Designing a minibinder for a Synechocystis DUF2283 protein

A leucine stands out among the glutamates and aspartates of this site on the DUF2283 domain-containing protein from Synechocystis, offering a greasy patch on a largely acidic surface. A 69-residue minibinder meets the site with a strand and a helix. Every structure and binding effect described here comes from a computer model, with nothing measured.

Target sequence: MNNIEYDPEVDSAYFRVADQPGIDSEEITDGIIVDYDQDDNVVAIELLGVQTINPNDFQKLESLIPQSALAQLQEWLPKLAIAISC

Starting binder: PIRRIRFRDGDEPIAIAIVEPDPDDPDGNYIRIYFRLLESGEIFVVRAPYSETRKAIRLGREEIKERLQ

The two are predicted to dock like this:
């Protein structure tokens, strides 16, 4: 079960892919940060400025995380946008 | 250091952040994040509780972008 956390104060989200702590991170495109463990496994995705991220950029994650995890993230994001706009 | 974060503008690396426990906090409740702009070598520091780590990272990233304008 993947965990997603959203902080509306700064419009940032954290999507956990694995249980290991992230020790190295890279912004792969504007606002999307991939967290890696010490063995270069992807452990989380961080989103900075969820409302400003281009949805097409999530396709860059296809090679980095399981398709089921990407599908959950993409399903969850519109729900966050609805909650924010209320 | 607990964590390193590499920031980019497109394919160009522009800054890094180093997250570590705040050495002045014996209880281990705070972090200190050093942001270094790669071109200029400038460093600025953000201190935050662990519960606000993601907030601190985002604010530092916005500051990086502002300083590069």
């Amino acid at each position: 079960m993947n965990n997603i956390e959203y902080d509306p104060e700064v419009d940032s989200a954290y999507f956990r892919v694995a249980d290991q702590p992230g020790i190295d991170s890279e912004e792969i495109t504007d606002g999307i940060i991939v967290d890696y463990d010490q063995d270069d496994n992807v452990v989380a995705i961080e989103l900075l400025g969820v409302q400003t991220i281009n949805p097409n950029d999530f396709q860059k994650l296809e090679s980095l995380i399981p398709q089921s995890a990407l599908a959950q993230l993409q399903e969850w994001l519109p729900k966050l946008a609805i909650a924010i706009s209320c | 250091p607990i964590r390193r974060i590499r920031f980019r503008d497109g394919d160009e690396p522009i800054a890094i952040a180093i997250v570590e426990p705040d050495p002045d906090d014996p209880d281990g409740n705070y972090i200190r994040i050093y942001f270094r702009l790669l071109e200029s070598g400038e460093i600025f520091v953000v201190r935050a509780p662990y519960s606000e780590t993601r907030k601190a990272i985002r604010l530092g990233r916005e500051e990086i972008k502002e300083r590069l304008q």

The binder's strand pairs with the target's backbone at Ile23, Ser25 and Glu27, while its arginines reach nearby acids. Its helix lies across the target's Val10, Tyr14, Glu27 and that leucine, Leu48. Each mutant is built on and compared with the current lead, initially this design.

Should R4F with R6Q go into affinity maturation? No; the pair is predicted to undermine binding. Both arginines form salt bridges with the target's Asp24, which neither replacement can do. The mutant cannot be placed reliably, so lost charge is only a possible cause.

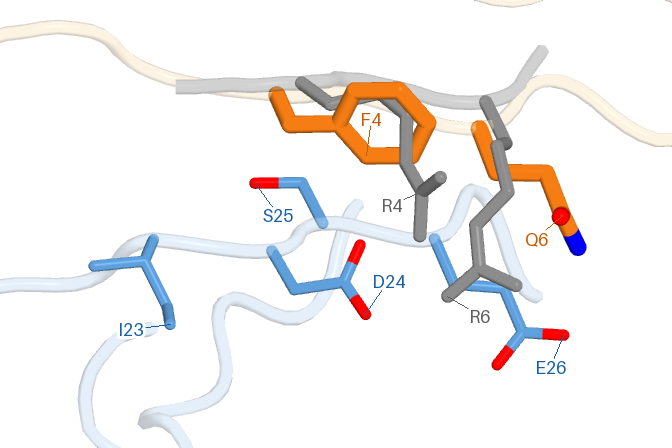
R4F and R6Q near target Asp24 and Glu26, with old side chains gray, new ones orange and target residues blue. Only one of the repeated predictions is pictured each time, with dashes for its possible hydrogen bonds; the description keeps to bonds found in a majority of the models.

Does R4N with K55S improve or worsen binding? Neither; it looks neutral in the prediction, and the current lead stays. Salt bridges from these positions to the target's Asp24 and Glu9 disappear, but Asn4 keeps the backbone pairing and Ser55 still touches target Val10. A new bridge from binder Arg6 to target Glu26 may compensate.

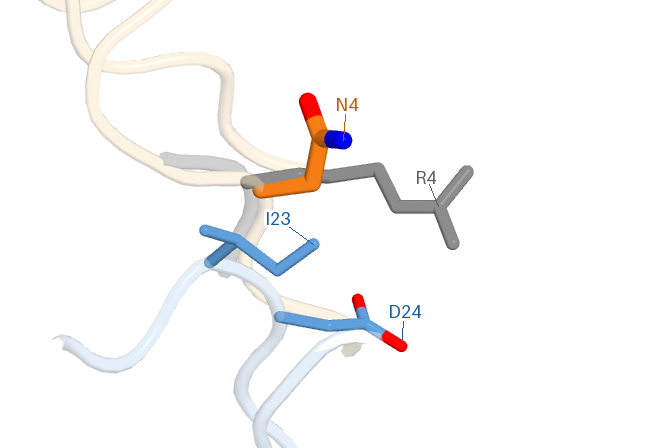
R4N beside target Ile23 and Asp24.

Is the effect of I5L with R6I on affinity positive, negative or null? Negative, the model predicts. In the current lead, Ile5 rests against target Ser25 and Arg6 pairs with target Asp24. The mutant has no dependable pose, so either altered shape or lost charge could be responsible.

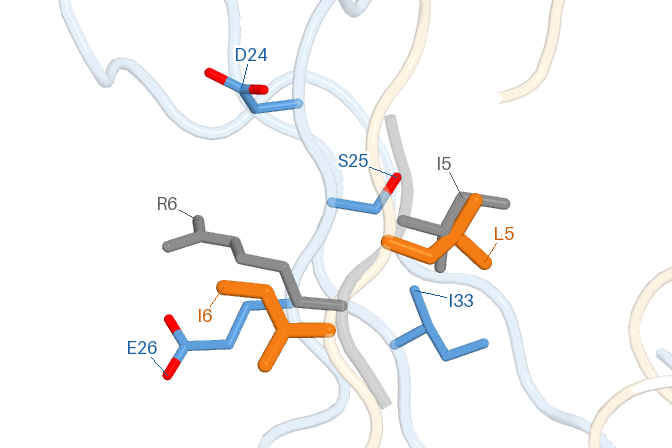
I5L and R6I near target Asp24, Ser25 and Ile33.

What happens to binding with R8K and R58Y? It is predicted to go up, and this mutant becomes the current lead. Lys8 preserves the salt bridge to target Glu26 and adds a backbone hydrogen bond to Glu27. Tyr58 gives up arginine's hydrogen bonds to the target's backbone but still lies against its Val10 and Leu48, nonpolar partners that may suit a ring. Either substitution could account for the gain.

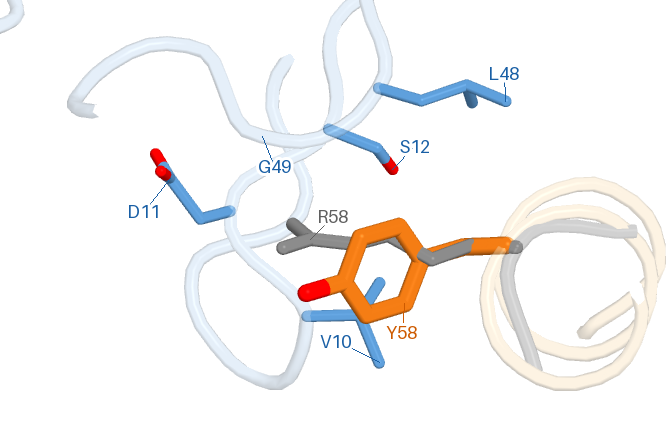
R58Y beside target Val10, Asp11 and Leu48.

Is binding diminished by R4Y with K55V? Yes, according to the model. Backbone pairing and contact with target Val10 survive, while these positions lose their bridges to target Asp24 and Glu9. Asparagine and serine shed the same bridges harmlessly, so the contacts do not explain the drop.

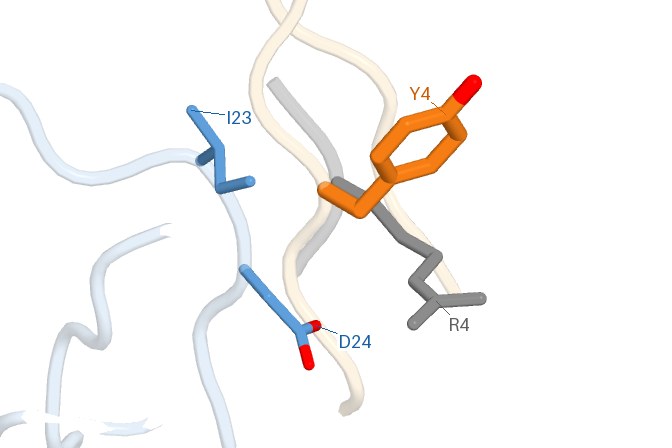
R4Y beside target Ile23 and Asp24.

Will the target be bound less tightly after Y58K and R61Y? No, more tightly by prediction, and both join the current lead. Lys58 restores a hydrogen bond to the backbone of target Val10 while retaining the packing. Tyr61 trades arginine's salt bridges with target Glu27 and Asp30 for hydrogen bonds to Glu27 and the Gly31 backbone, staying against Leu48. Each new side chain combines a nonpolar body with a polar tip, which plausibly suits this mixed surface.

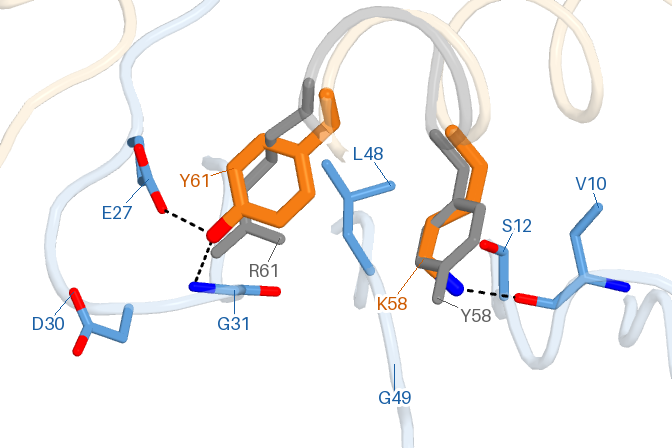
Y58K and R61Y among target Val10, Glu27, Gly31 and Leu48.

Should F7Y with K58P be taken forward? No; predicted binding falls sharply. Phe7 sits against target Ile33, which Tyr7 only grazes. Pro58 still contacts target Val10 and Leu48 but loses the hydrogen bond, and proline, lacking a backbone NH, may also disturb the helix.

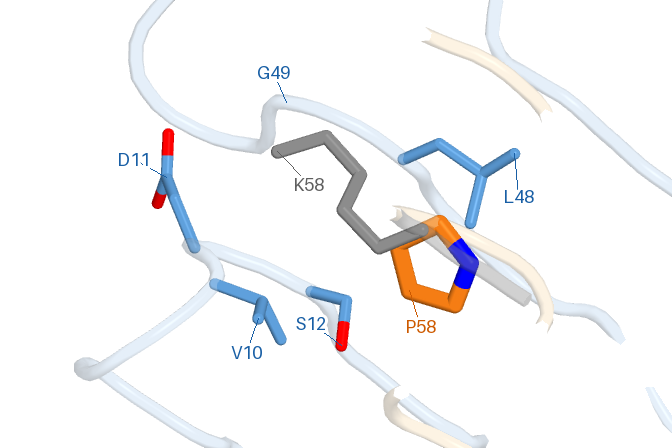
K58P near target Val10, Ser12 and Leu48.

Can you tell whether K8Q with Y61F improves or worsens binding? It worsens it greatly in the model. Gln8 replaces the salt bridge to target Glu26 with a hydrogen bond. Phe61 still touches target Leu48 but, without a hydroxyl, loses the hydrogen bonds to Glu27 and Gly31. The charge, the hydroxyl or both seem to matter.

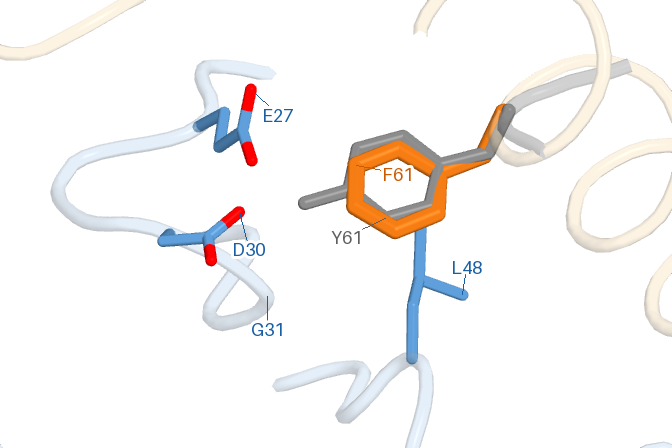
Y61F near target Glu27, Gly31 and Leu48.

Is the effect of R54L with E62D positive, negative or null? Strongly positive for predicted affinity, so both enter the current lead. Arg54 bridges to target Glu5 and leans on Ser12 and Tyr14, whereas Leu54 settles against Ser12 and Ala13. A compact nonpolar side chain may fit these small residues better. Binder position 62 makes no lasting target contact before or after, which points toward leucine, although the substitutions are not tested separately.

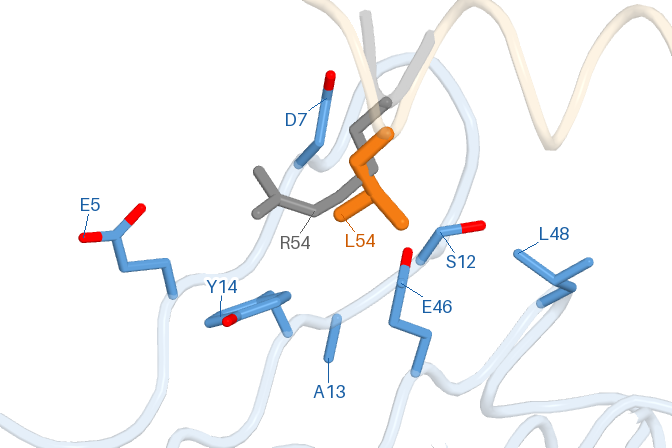
R54L among target Glu5, Ser12, Ala13 and Tyr14.

What happens to binding with L54Y and K58W? It is expected to drop steeply. Tyr54 leaves the target's Ser12 and Ala13 for Tyr14 and Glu46, while Trp58 touches the same target residues as lysine. The rings may be too bulky here, and a positive charge is lost as well.

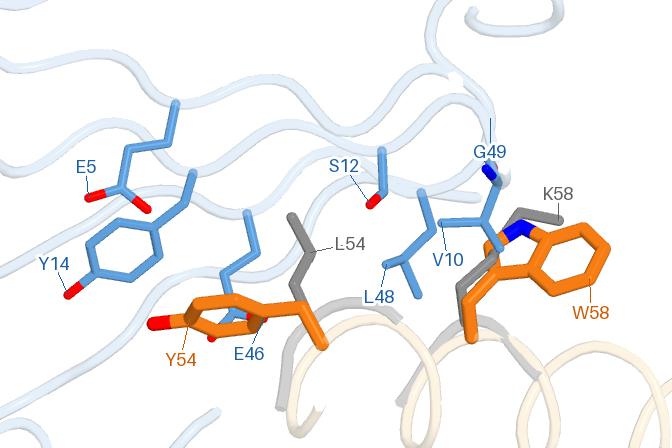
L54Y and K58W near target Val10, Tyr14, Glu46 and Leu48.

Is binding diminished by I2L with R6A? No, it is predicted to hold about level, and the current lead is kept. Either residue at binder position 2 only brushes the target. Ala6 loses side-chain contacts with target Asp24 and Glu26 yet keeps its backbone bonds to Ser25 and Glu27, suggesting that the pairing matters more here than the charge.

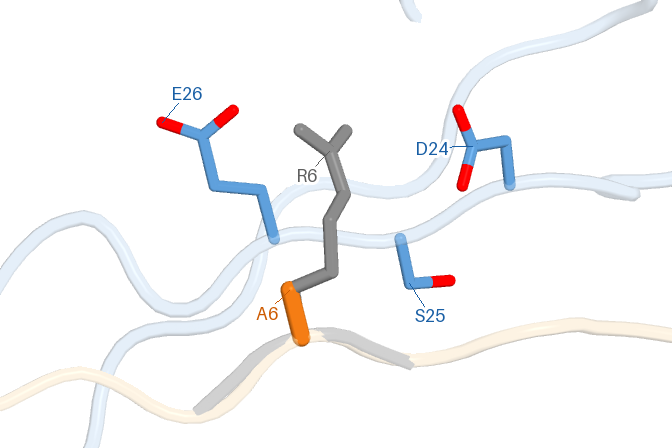
R6A beside target Asp24, Ser25 and Glu26.

Will the target be held less tightly after R6N and I57W? Yes, far less tightly, the model suggests. Asn6 keeps the backbone pairing and loses the bridge to target Asp24, much as alanine does. Trp57 exchanges isoleucine's packing against target Leu48 for a hydrogen bond to Glu46. That lost packing is a plausible cause, though asparagine may also suit the strand poorly.

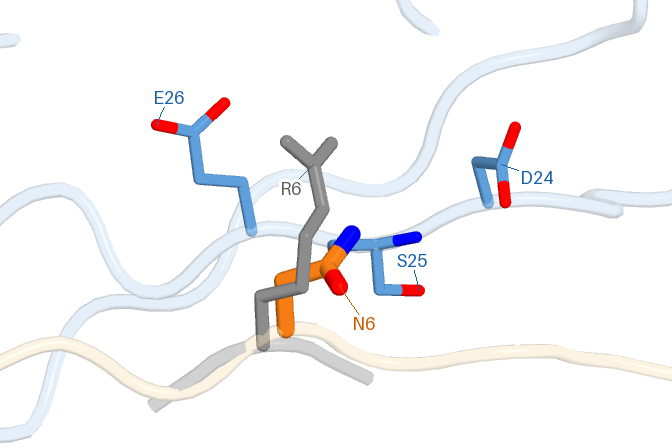
R6N beside target Asp24, Ser25 and Glu26.

Does R3Y with F7W belong in affinity maturation? No; it is predicted to weaken binding severely, and no trustworthy pose emerges. Binder Arg3 touches target Ile23, hydrogen-bonds to Ser25 and forms salt bridges with Asp35 and Glu46, a network tyrosine could hardly reproduce. Phe7 by now only skims the target, but tryptophan might crowd its surroundings.

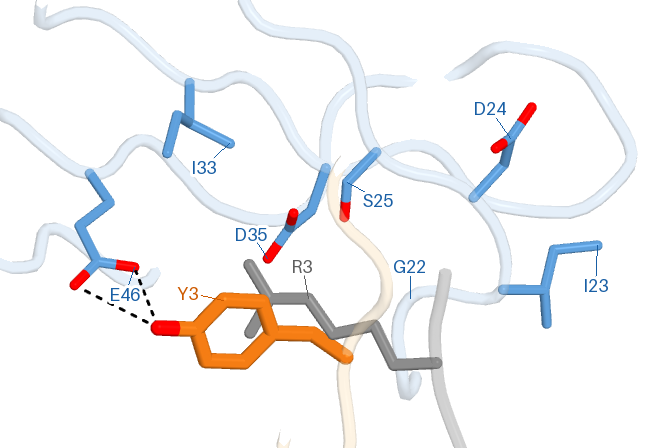
R3Y among target Ile23, Ser25, Asp35 and Glu46.

Does I5L with F7L improve or worsen binding? It worsens predicted binding considerably and leaves the binder's placement uncertain. Ile5 nestles against target Ser25 and Ile33, and its branching near the backbone favors a strand. Leucine may fit less well, although removing the lightly engaged Phe7 ring could also contribute.

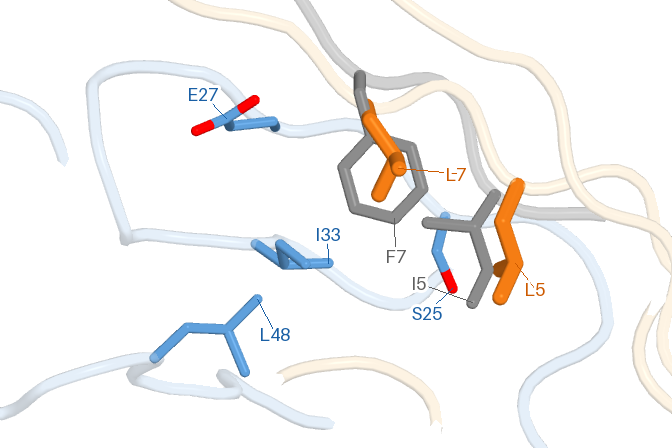
I5L and F7L laid onto the earlier design's pose, near target Ser25, Glu27 and Ile33.

Is the effect of R4Y with K58F positive, negative or null? Strongly negative for computed affinity. The substitutions remove Arg4's bridge to target Asp24 and replace the lysine lying across target Val10 and Leu48. Losing positive charge near an acidic surface may hurt, but the new contacts cannot be modelled reliably.

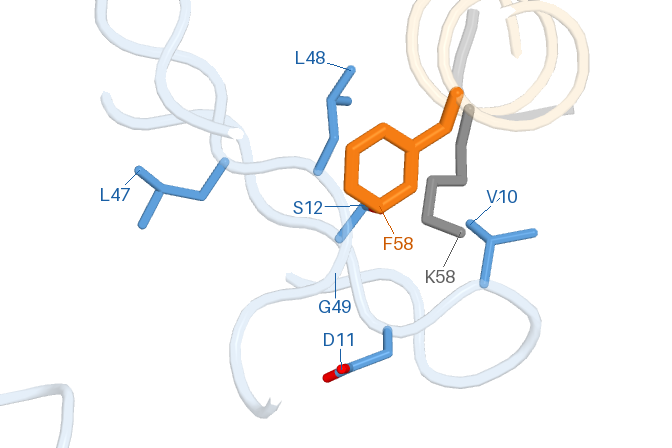
K58F laid onto the earlier design's pose, near target Val10 and Leu48.

What happens to binding with I2R and K58R? It is predicted to go down a long way. Arg2, like isoleucine, scarcely reaches the target. Arg58 keeps lysine's packing and even adds hydrogen bonds to target Ser12 and the Val10 backbone, so the contacts leave this result unexplained.

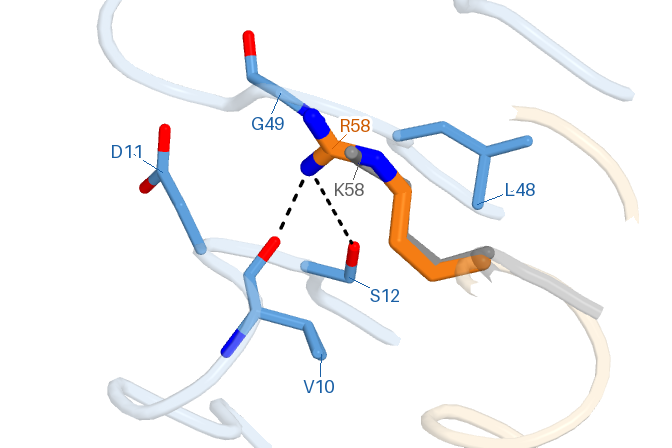
K58R near target Val10, Ser12 and Leu48.

Is binding diminished by I5V with R6G? Yes, heavily in the prediction, with no convincing pose. Valine shortens the side chain that meets target Ser25 and Ile33, and glycine removes the one that reaches Asp24 and Glu26. Since alanine is tolerated at binder position 6, glycine's flexibility or valine's smaller size seems a likelier cause than lost charge.

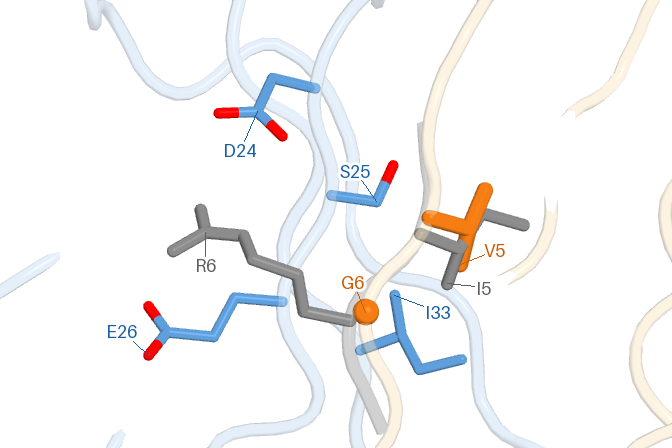
I5V and R6G laid onto the earlier design's pose, near target Asp24, Ser25 and Ile33.

The best design overall is the mutant that introduced R54L and E62D. It differs from the start by R8K, R54L, R58K, R61Y and E62D, and is predicted to bind far better, with a confidently modelled interface.

Final binder: PIRRIRFKDGDEPIAIAIVEPDPDDPDGNYIRIYFRLLESGEIFVVRAPYSETLKAIKLGYDEIKERLQ

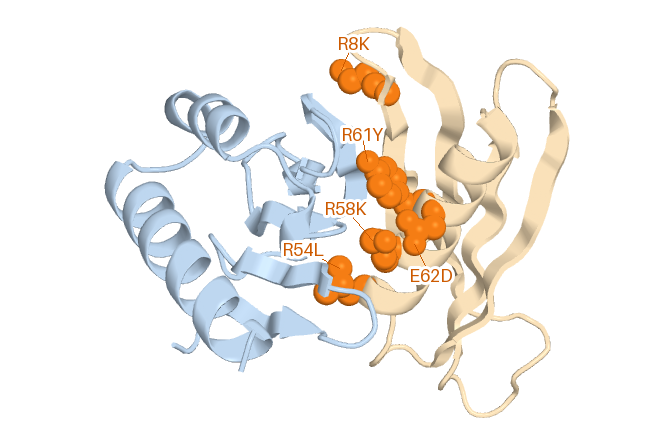
The final complex, with the target pale blue, the binder pale orange and side chains that differ from the start as orange spheres.

The predictions favor a binder strand paired with the target's backbone from Ile23 to Glu27. On that strand, they favor keeping arginine at position 3 for target Asp35 and Glu46, isoleucine at 5 for Ser25 and Ile33, and a positive side chain at 8 for Glu26. The salt bridges from binder positions 4, 6 and 55 appear dispensable in some combinations.

On the helix, they favor medium-sized nonpolar residues at 54, against target Ser12 and Ala13, and at 57, against Leu48. Lysine at 58 spans target Val10 and Leu48, while tyrosine at 61 offers a ring to Leu48 and a hydroxyl to Glu27 and Gly31. Mutants fare poorly with proline in the helix, glycine in the strand, replacements for Ile5 or Phe7, or aromatic rings at 4, 54 or 57, and extra positive charge is no guarantee of improvement. Because the substitutions come in pairs, each single-position preference remains an inference.